# Shaping a helical minibinder against RegX3

## The target and its site

The sensory transduction protein RegX3 is the response regulator of a two-component signalling system in actinomycetes. The site studied here was a stretch of helices and loops rich in threonine, lysine and arginine, with two tryptophans offering nonpolar surface. The binder was a 71-residue chain of two helices joined by a loop.

Target sequence: MIKVLLVEDDVRLADALAGALEARGYVVDQVRTGQGALTAAPVDIVLLDLGLPDMDGVDLCRRLRERADGADTGIIMVTARGRQSERVRGLRSGADDYVVKPLAVDELCARMEAVLRRTRRRPEDPPLSVGPLSVDLATRTVTRGEAPVDLTRKEFDLLAALVREAGSVVSREHLLLRVWQTSWPGTLRTLEVHIGTLRSKLDVPGLIETVRGVGYRVAAVEADATTATSGGSGEPSVPVAPAQTARRP

Starting binder sequence: SDDEELEREIARLRALAQRAYEKFAAFLERVLAEGKGWSNPTLERLDRKEDRFLEFMDRLEEALEERRRRR

The predicted pose of the binder on its target:
Amino acid sequence: MIKVLLVEDDVRLADALAGALEARGYVVDQVRTGQGALTAAPVDIVLLDLGLPDMDGVDLCRRLRERADGADTGIIMVTARGRQSERVRGLRSGADDYVVKPLAVDELCARMEAVLRRTRRRPEDPPLSVGPLSVDLATRTVTRGEAPVDLTRKEFDLLAALVREAGSVVSREHLLLRVWQTSWPGTLRTLEVHIGTLRSKLDVPGLIETVRGVGYRVAAVEADATTATSGGSGEPSVPVAPAQTARRP
Amino acid sequence: SDDEELEREIARLRALAQRAYEKFAAFLERVLAEGKGWSNPTLERLDRKEDRFLEFMDRLEEALEERRRRR
């Protein structure tokens, strides 16, 4: 099962989180210090409170990433409200995501699942199909049909951030942190420019959906391995609304 | 003193960040006003200007955190 290391010196919070995660099928180990985290057995994901008693949580994040198994381990920072500089520093030091206290466990689990999908992507994995596009995260290439789509570095990073969480809304704030490594809200204008240029270059109507007041979403994608050829039931003649019964014969 | 040096660094970083922001903002407004769209070199130039501003902001935030720690 998925192994979680919870690095949290507040025993009450740690016990509550561990219990909630265990109820959802995670195996949770707890440590209360950064040194404890550095000596713990390898896990699939670390939940890292930045307010540790013995070391700077951002420094711990860097050191965990430097371990031999660091590239295979997901790291989510647990941050206090109003600590935007720590979030930026942590993401630059190798954290994969963050959550803000007080924690909603369902949100935490959703972010853990997203991070686990990203840390388990391997260089040999096939490109992702996104509508008519083929997106290869490992080679950083995008094709439409067989034609390459020439993206700038930030445009590709933006597309990749959306594709990695396809089907889910990615907030504007997360996109700023992931692509620009900033929480400065003035960069929202630059994000809008890049969404516009990305839409124009990809030329797939409706691919990138604006979710007003929240962020952006790309439709769910399929890896080639998950779309194995044993093929769909019959052809859909019309896109269906959720209320339509989609009973297959 | 060390405190006076830190305050001078904070002031310097504020000025550098402000100047970098002004260059970034002026470039962005110019391209938007011209309506020519965003070639890859133009978009990359926008990104470099913004990254420079953001770098100075990060250094400023680190200096401000250091000042708070000394208190």

Every structure and outcome below was computed, and none was confirmed by experiment.

In the starting model, the binder's helix 2 made most of the polar contacts: Asn40 reached target Asp150 and Lys201, Asp47 reached target His194, and Glu50 reached target Thr187 and Thr190. Binder Tyr21 and Phe24 on helix 1 joined Phe53 and Leu54 on helix 2 around target Trp184. Each mutant was made from, and compared with, the best design so far, called the current lead. At first this was the starting binder.

## The two helices and the surface around target Lys154

The complex bearing Asp51Phe and Glu65Arg was predicted to be far looser than that of the current lead. On helix 2, Asp51 had formed a salt bridge with target Lys154, and Glu65 a hydrogen bond with target Ser85. Both carboxylates were removed, but the mutant could not be placed reliably, so neither substitution could be singled out.

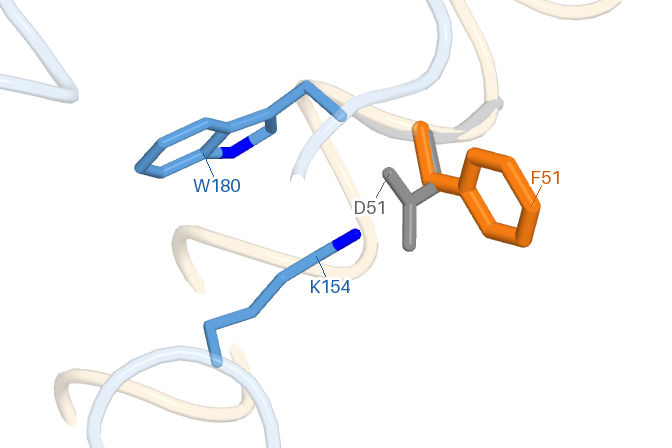
Asp51Phe overlaid on the earlier pose, with the old side chain gray, the new one orange, and target Lys154 and Trp180 blue. The close-ups each come from a single predicted structure, whose polar contacts are dashed; the text counts only contacts that most of the models share.

When Asp47Tyr, Glu50Asp and Phe53Val were introduced, predicted binding was greatly weakened. These helix 2 positions had held target His194, the Thr187 and Thr190 pair, and Trp184, respectively. No dependable arrangement emerged. Plausibly, tyrosine was too bulky, aspartate too short to reach the threonines, and valine too small to cover the tryptophan.

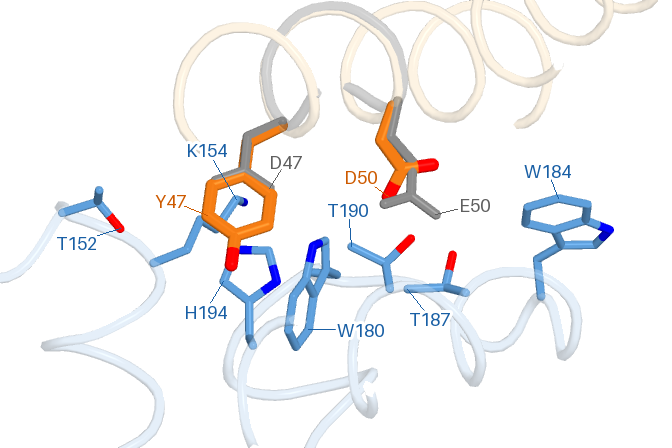
Glu50Asp and Asp47Tyr overlaid on the earlier pose, near target Lys154, Thr187, Thr190 and His194.

With Ala25Glu and Asp51Phe, recognition of the target was expected to deteriorate sharply. Position 25 on helix 1, previously without a steady partner, gained a salt bridge to target Arg189, while Phe51 gave up the bridge to Lys154 and only grazed Arg92. Binder Asn40 also lost its hydrogen bond to the backbone of target Asp150, and Leu43 left target His194. The new charge pair apparently could not offset the wider disturbance.

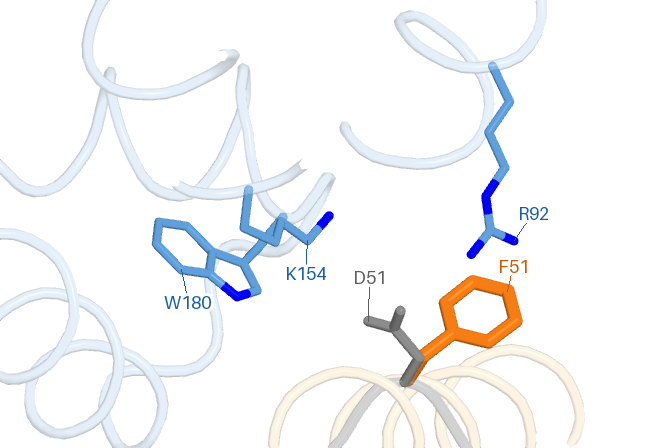
Asp51Phe with target Arg92, Lys154 and Trp180.

Leu32Met with Asp51Phe was a large predicted loss for binding. Leu32 on helix 1 had only brushed target Arg189, and Asp51 had paired with Lys154. The model settled on no trustworthy placement, leaving no new contacts to explain the result.

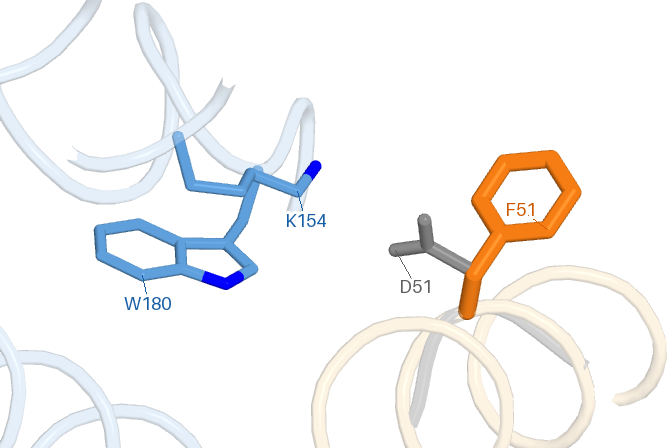
Asp51Phe superimposed on the earlier pose, beside target Lys154 and Trp180.

The mutant with Leu43Lys and Glu50Gly was predicted to associate far less readily than the current lead. Leu43, early in helix 2, had nestled among target Thr152, Glu155, His194 and Thr197. The new geometry was uncertain, but burying a lysine charge there could have been costly. Glycine, meanwhile, removed the side-chain hydrogen bonds of position 50 and may have loosened the helix.

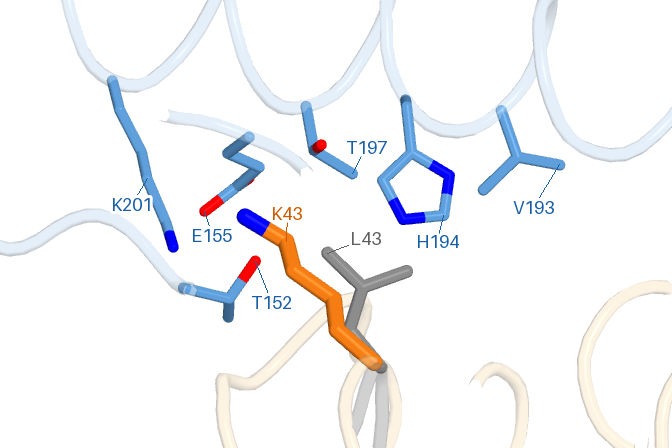
Leu43Lys overlaid on the earlier pose, among target Thr152, Glu155, His194 and Thr197.

Glu50Thr, Phe53Ala and Glu65Gln rendered the binder far less potent at binding in the prediction. The original side chains had engaged the target's threonine pair, Trp184 and Ser85, respectively, and the mutant found no convincing position. Shortening two residues on neighbouring helical turns probably withdrew both polar and nonpolar contact.

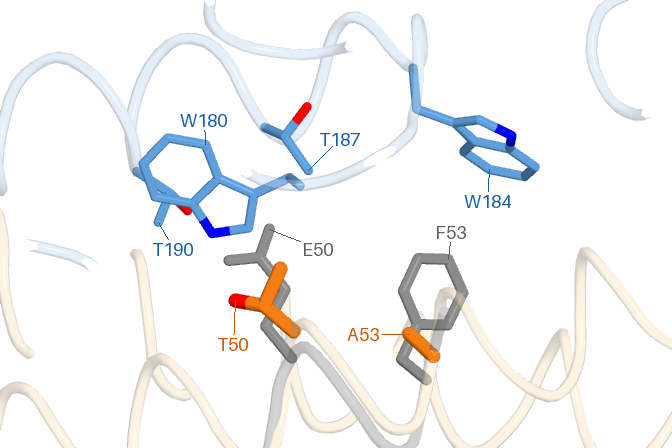
Glu50Thr and Phe53Ala with target Trp180, Trp184, Thr187 and Thr190.

## The connecting loop and the face of helix 2

The complex bearing Lys36Pro and Trp38Ala was predicted to be tighter than that of the current lead. In the binder's loop, Lys36 had lacked a steady partner, whereas Pro36 rested against target Gly196. Trp38 had covered target Val193 and Thr197, while Ala38 only skimmed Thr197. Binder Leu32 now reached Val193, although Leu43 lost contact with target His194.

Proline may have stiffened the loop while fitting the open surface that a glycine leaves on a helix, and removing the tryptophan may have made room for Leu32. Their separate shares were unknown. Both substitutions were carried forward in the new lead.

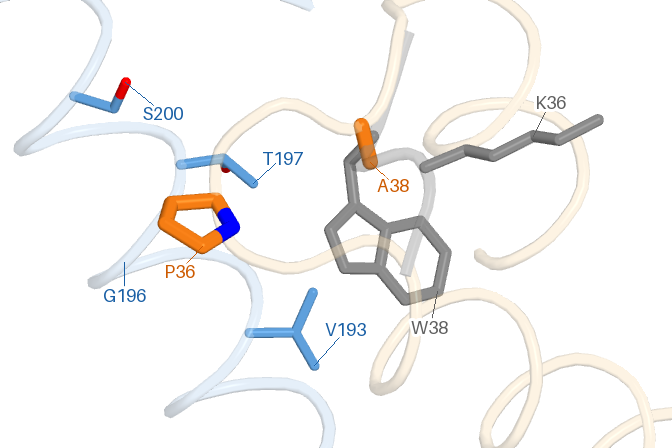
Trp38Ala and Lys36Pro with target Val193, Gly196, Thr197 and Ser200.

When Asp47Ser, Glu50Pro and Phe53Ser were introduced into this lead, modelled binding was severely weakened. The side chains serving target His194, the threonine pair and Trp184 were all replaced, and no reliable complex was found. A proline within helix 2, lacking a backbone amide hydrogen, may also have distorted the helix.

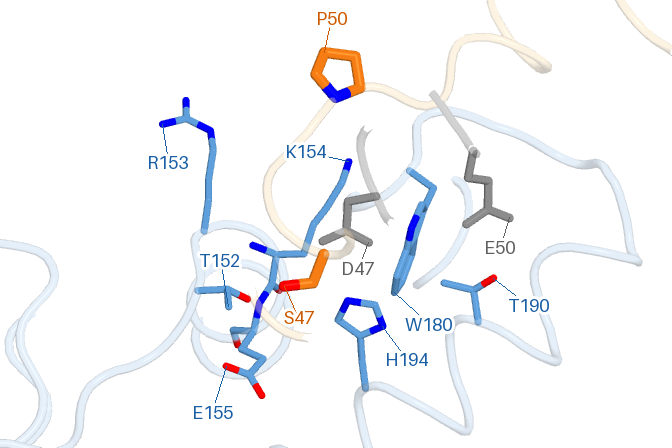
Asp47Ser and Glu50Pro overlaid on the earlier pose, near target Lys154, Trp180, Thr190 and His194.

With Glu50Thr and Glu61Ile, recognition was expected to deteriorate greatly. Thr50 lost the glutamate's hydrogen bonds and scarcely reached target Trp180, Thr187 and Thr190. Further along helix 2, position 61 exchanged a faint touch on target Ser85 for packing against Trp184. Binder Phe24 lost that tryptophan, however, and Asn40 lost its bond to the backbone of target Asp150. Added nonpolar contact seemed a poor trade for these losses.

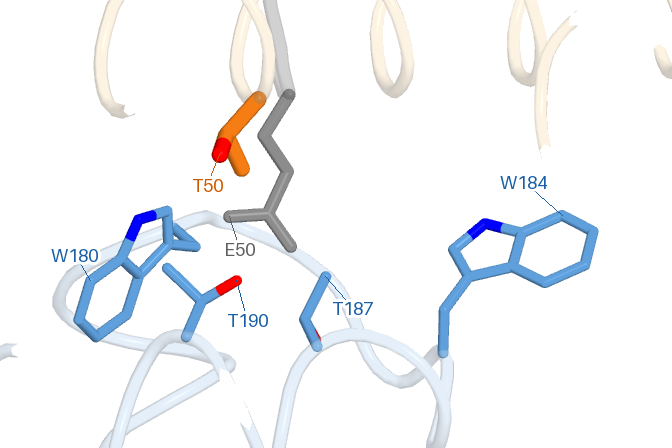
Glu50Thr with target Trp180, Trp184, Thr187 and Thr190.

The combination of Asn40Leu, Asp47Glu and Glu50Gln was a large computed loss for binding. Leucine could not reproduce the side-chain hydrogen bonds from Asn40 to target Asp150 and Lys201. The other substitutions looked conservative, yet one lengthened the partner of target His194 and the other neutralised the partner of the threonines. With the mutant's placement unresolved, a need for exact length and charge remained an inference.

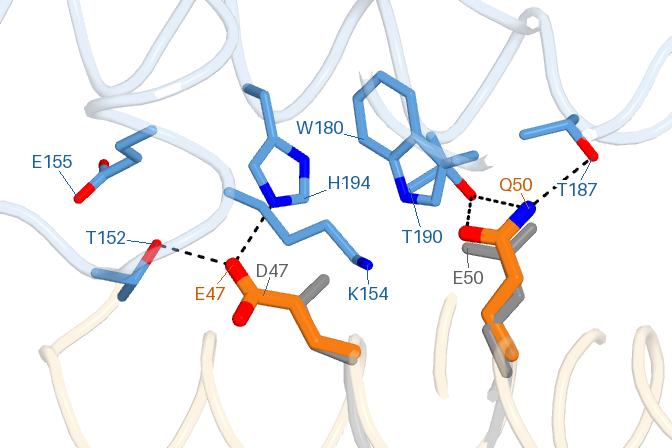
Asp47Glu and Glu50Gln with target Lys154, Thr187, Thr190 and His194.

## The rim and the patch around target Thr152

The mutant with Ala11Glu, Glu44Arg and Glu65Arg was predicted to associate about as readily as the current lead, and was not kept. Position 11 on helix 1 had no steady target contact in either form. Arg44 leaned on target Thr152 as the glutamate had, suggesting that charge mattered little there. Arg65 lost the hydrogen bond to target Ser85 and lay against Arg89, where packing may have balanced the repulsion.

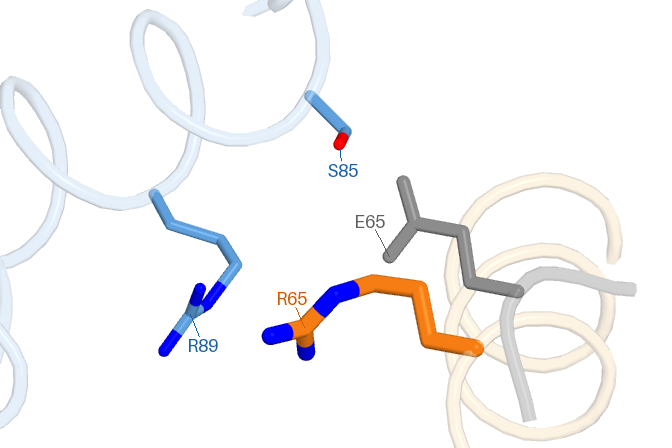
Glu65Arg with target Ser85 and Arg89.

Tyr21Gly, Leu43Ile and Asp51His made the binder far less potent at binding in the model. Gly21 gave up the ring that had met target Trp184, His51 did not maintain the Lys154 contact, and binder Glu65 lost its bond to target Ser85. Ile43 kept target Thr152 and Thr197 but exchanged Glu155 for His194. Poorer cover of the tryptophan was one plausible cause among several.

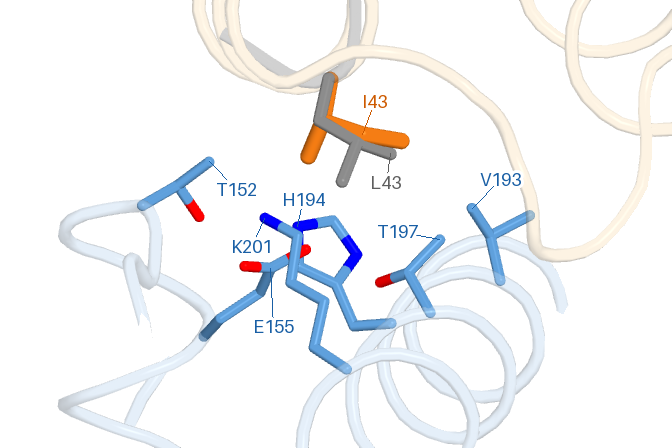
Leu43Ile among target Thr152, Glu155, His194 and Thr197.

The complex bearing Ala38Gly and Asp47Thr was predicted to be much looser than that of the current lead. Gly38 skimmed target Thr197 as alanine had. Asp47 had lain against target Lys154 and hydrogen-bonded to His194, but Thr47 hardly reached either. The bridge from binder Asp51 to Lys154 also disappeared, and Leu43 shifted from target Glu155 to His194. The contacts pointed toward position 47, though a more flexible loop could have contributed.

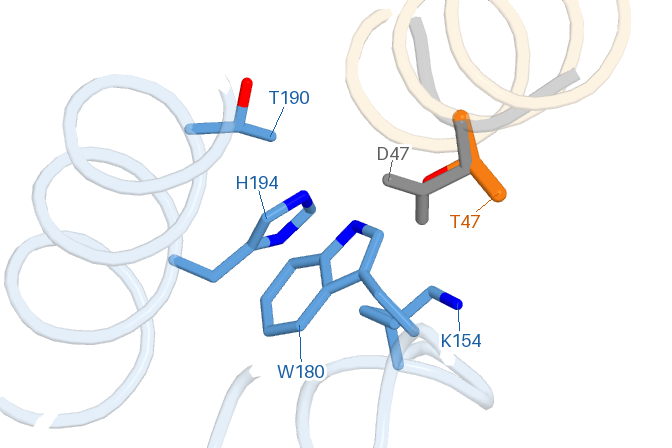
Asp47Thr with target Lys154, Trp180, Thr190 and His194.

## Target Arg189 and the flanking contacts

When Leu28Trp, Ala38Gln and Asn40Tyr were introduced, predicted binding was greatly weakened. Leu28 on helix 1 had rested on target Arg189, Ala38 had sat near Thr197, and Asn40 had bonded to Asp150 and Lys201. Every replacement was larger, so crowding was a reasonable suspicion, although the modelled complex was too uncertain to show it.

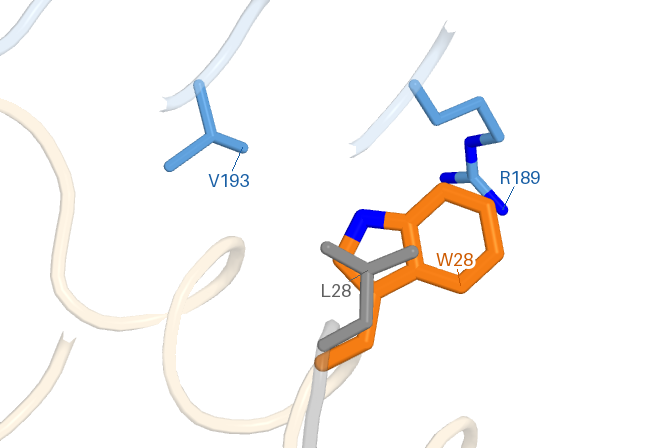
Leu28Trp overlaid on the earlier pose, beside target Arg189 and Val193.

With Leu32Met, Asp51Phe and Glu65Arg, recognition was expected to improve, and all three were carried into the new lead. Position 32 moved from target Val193 to Arg189, whose long side chain may have suited a flexible methionine. Phe51 lost the Lys154 salt bridge without finding a steady partner, and Arg65 exchanged the Ser85 hydrogen bond for a place near the like-charged target Arg89.

These contacts did not readily explain the gain. Asp51Phe had fared far worse when paired with either of the others in the starting binder, so the outcome presumably depended on the full combination, the remodelled loop, or both.

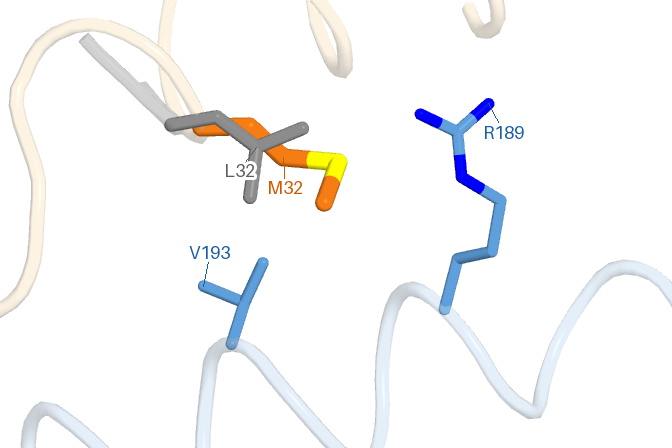
Leu32Met with target Arg189 and Val193.

The set of Glu29Ala, Arg45Glu and Arg65Gln was a large predicted loss for binding. Ala29 abolished the salt bridge from helix 1 to target Arg189. Position 45 had no steady partner before or after, Gln65 no longer sat by target Arg89, and binder Leu46 gained contact with target Thr190. Since relieving a repulsion would ordinarily help, the missing bridge was the likeliest cause, though it was not tested alone.

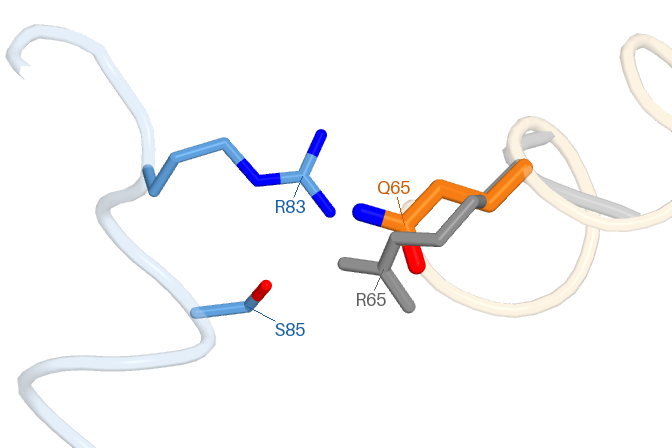
Arg65Gln near target Arg83 and Ser85, with the earlier binder overlaid on the new pose.

The mutant with Leu28Phe, Pro36Ser and Leu54Tyr was predicted to associate far less readily than the current lead. Leu28 had met target Arg189, Pro36 had met Gly196, and Leu54 had lain against Thr182 and Trp184. No credible binding geometry emerged. The aromatic rings may have overfilled spaces suited to leucine, while serine may have relaxed the loop.

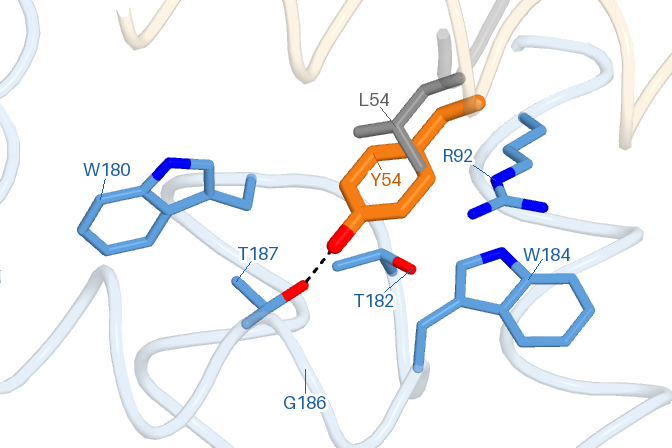
Leu54Tyr with target Arg92, Trp180, Thr182 and Trp184.

Pro36Gln, Leu43His and Glu61Tyr left the binder far less potent at binding in the prediction. Glu61 had no steady partner in the current lead, but Pro36 had fitted against target Gly196, and Leu43 against Thr152, Glu155 and Thr197. Polar replacements may have spoiled both snug contacts, although the mutant's position was too doubtful to confirm this.

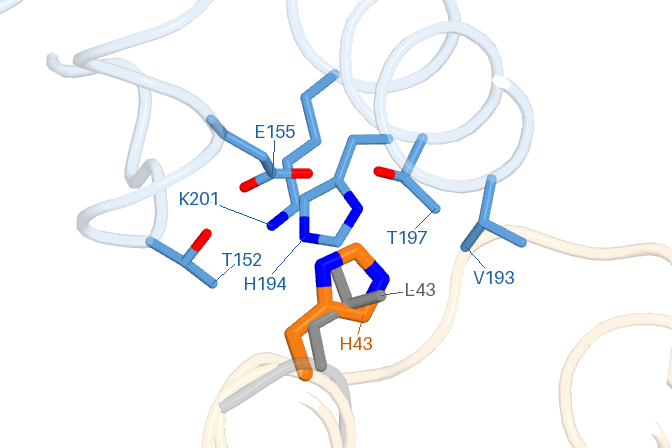
Leu43His overlaid on the earlier pose, among target Thr152, Glu155, His194 and Thr197.

## The interface as a whole

The best design overall carried Leu32Met, Lys36Pro, Trp38Ala, Asp51Phe and Glu65Arg. It was predicted to bind far better than the starting binder, and its interface was modelled with confidence.

Final binder sequence: SDDEELEREIARLRALAQRAYEKFAAFLERVMAEGPGASNPTLERLDRKEFRFLEFMDRLEEALRERRRRR

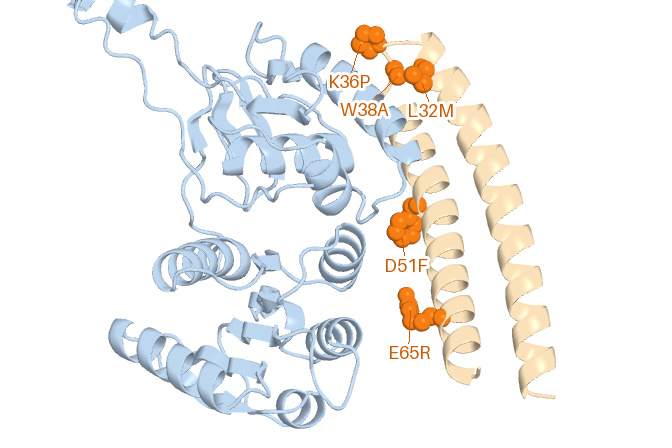
The whole final complex, with the target pale blue, the binder pale orange, and side chains that differ from the start as orange spheres.

Because substitutions always came in groups, the preferences of single positions remained inferences. The predictions favored a precise polar face on helix 2: Asn40 for target Asp150 and Lys201, the short carboxylate of Asp47 for His194, and the longer one of Glu50 for Thr187 and Thr190. Among them sat the nonpolar Leu43, against target Thr152, Glu155 and Thr197. Binder Asp58 kept its bridge to target Arg92 but was never varied.

Around target Trp184, the favored designs retained the binder's aromatic Tyr21, Phe24 and Phe53 together with Leu54. At target Arg189, the best design combined an acid at position 29 with nonaromatic, hydrophobic side chains at 28 and 32. In the loop, the predictions preferred proline at 36 together with alanine at 38. Binder positions 11, 44 and 65 accepted a change of charge in at least one setting, and the outcome at 51 depended on the rest of the sequence.

The predictions argued against resizing or neutralising the binder's hydrogen-bonding residues at 40, 47 and 50, placing polar groups at 43, shrinking the aromatics at 21 and 53, putting rings at 28 or 54, and removing the acid at 29. They also disfavored every mutant that put glycine or proline within a helix.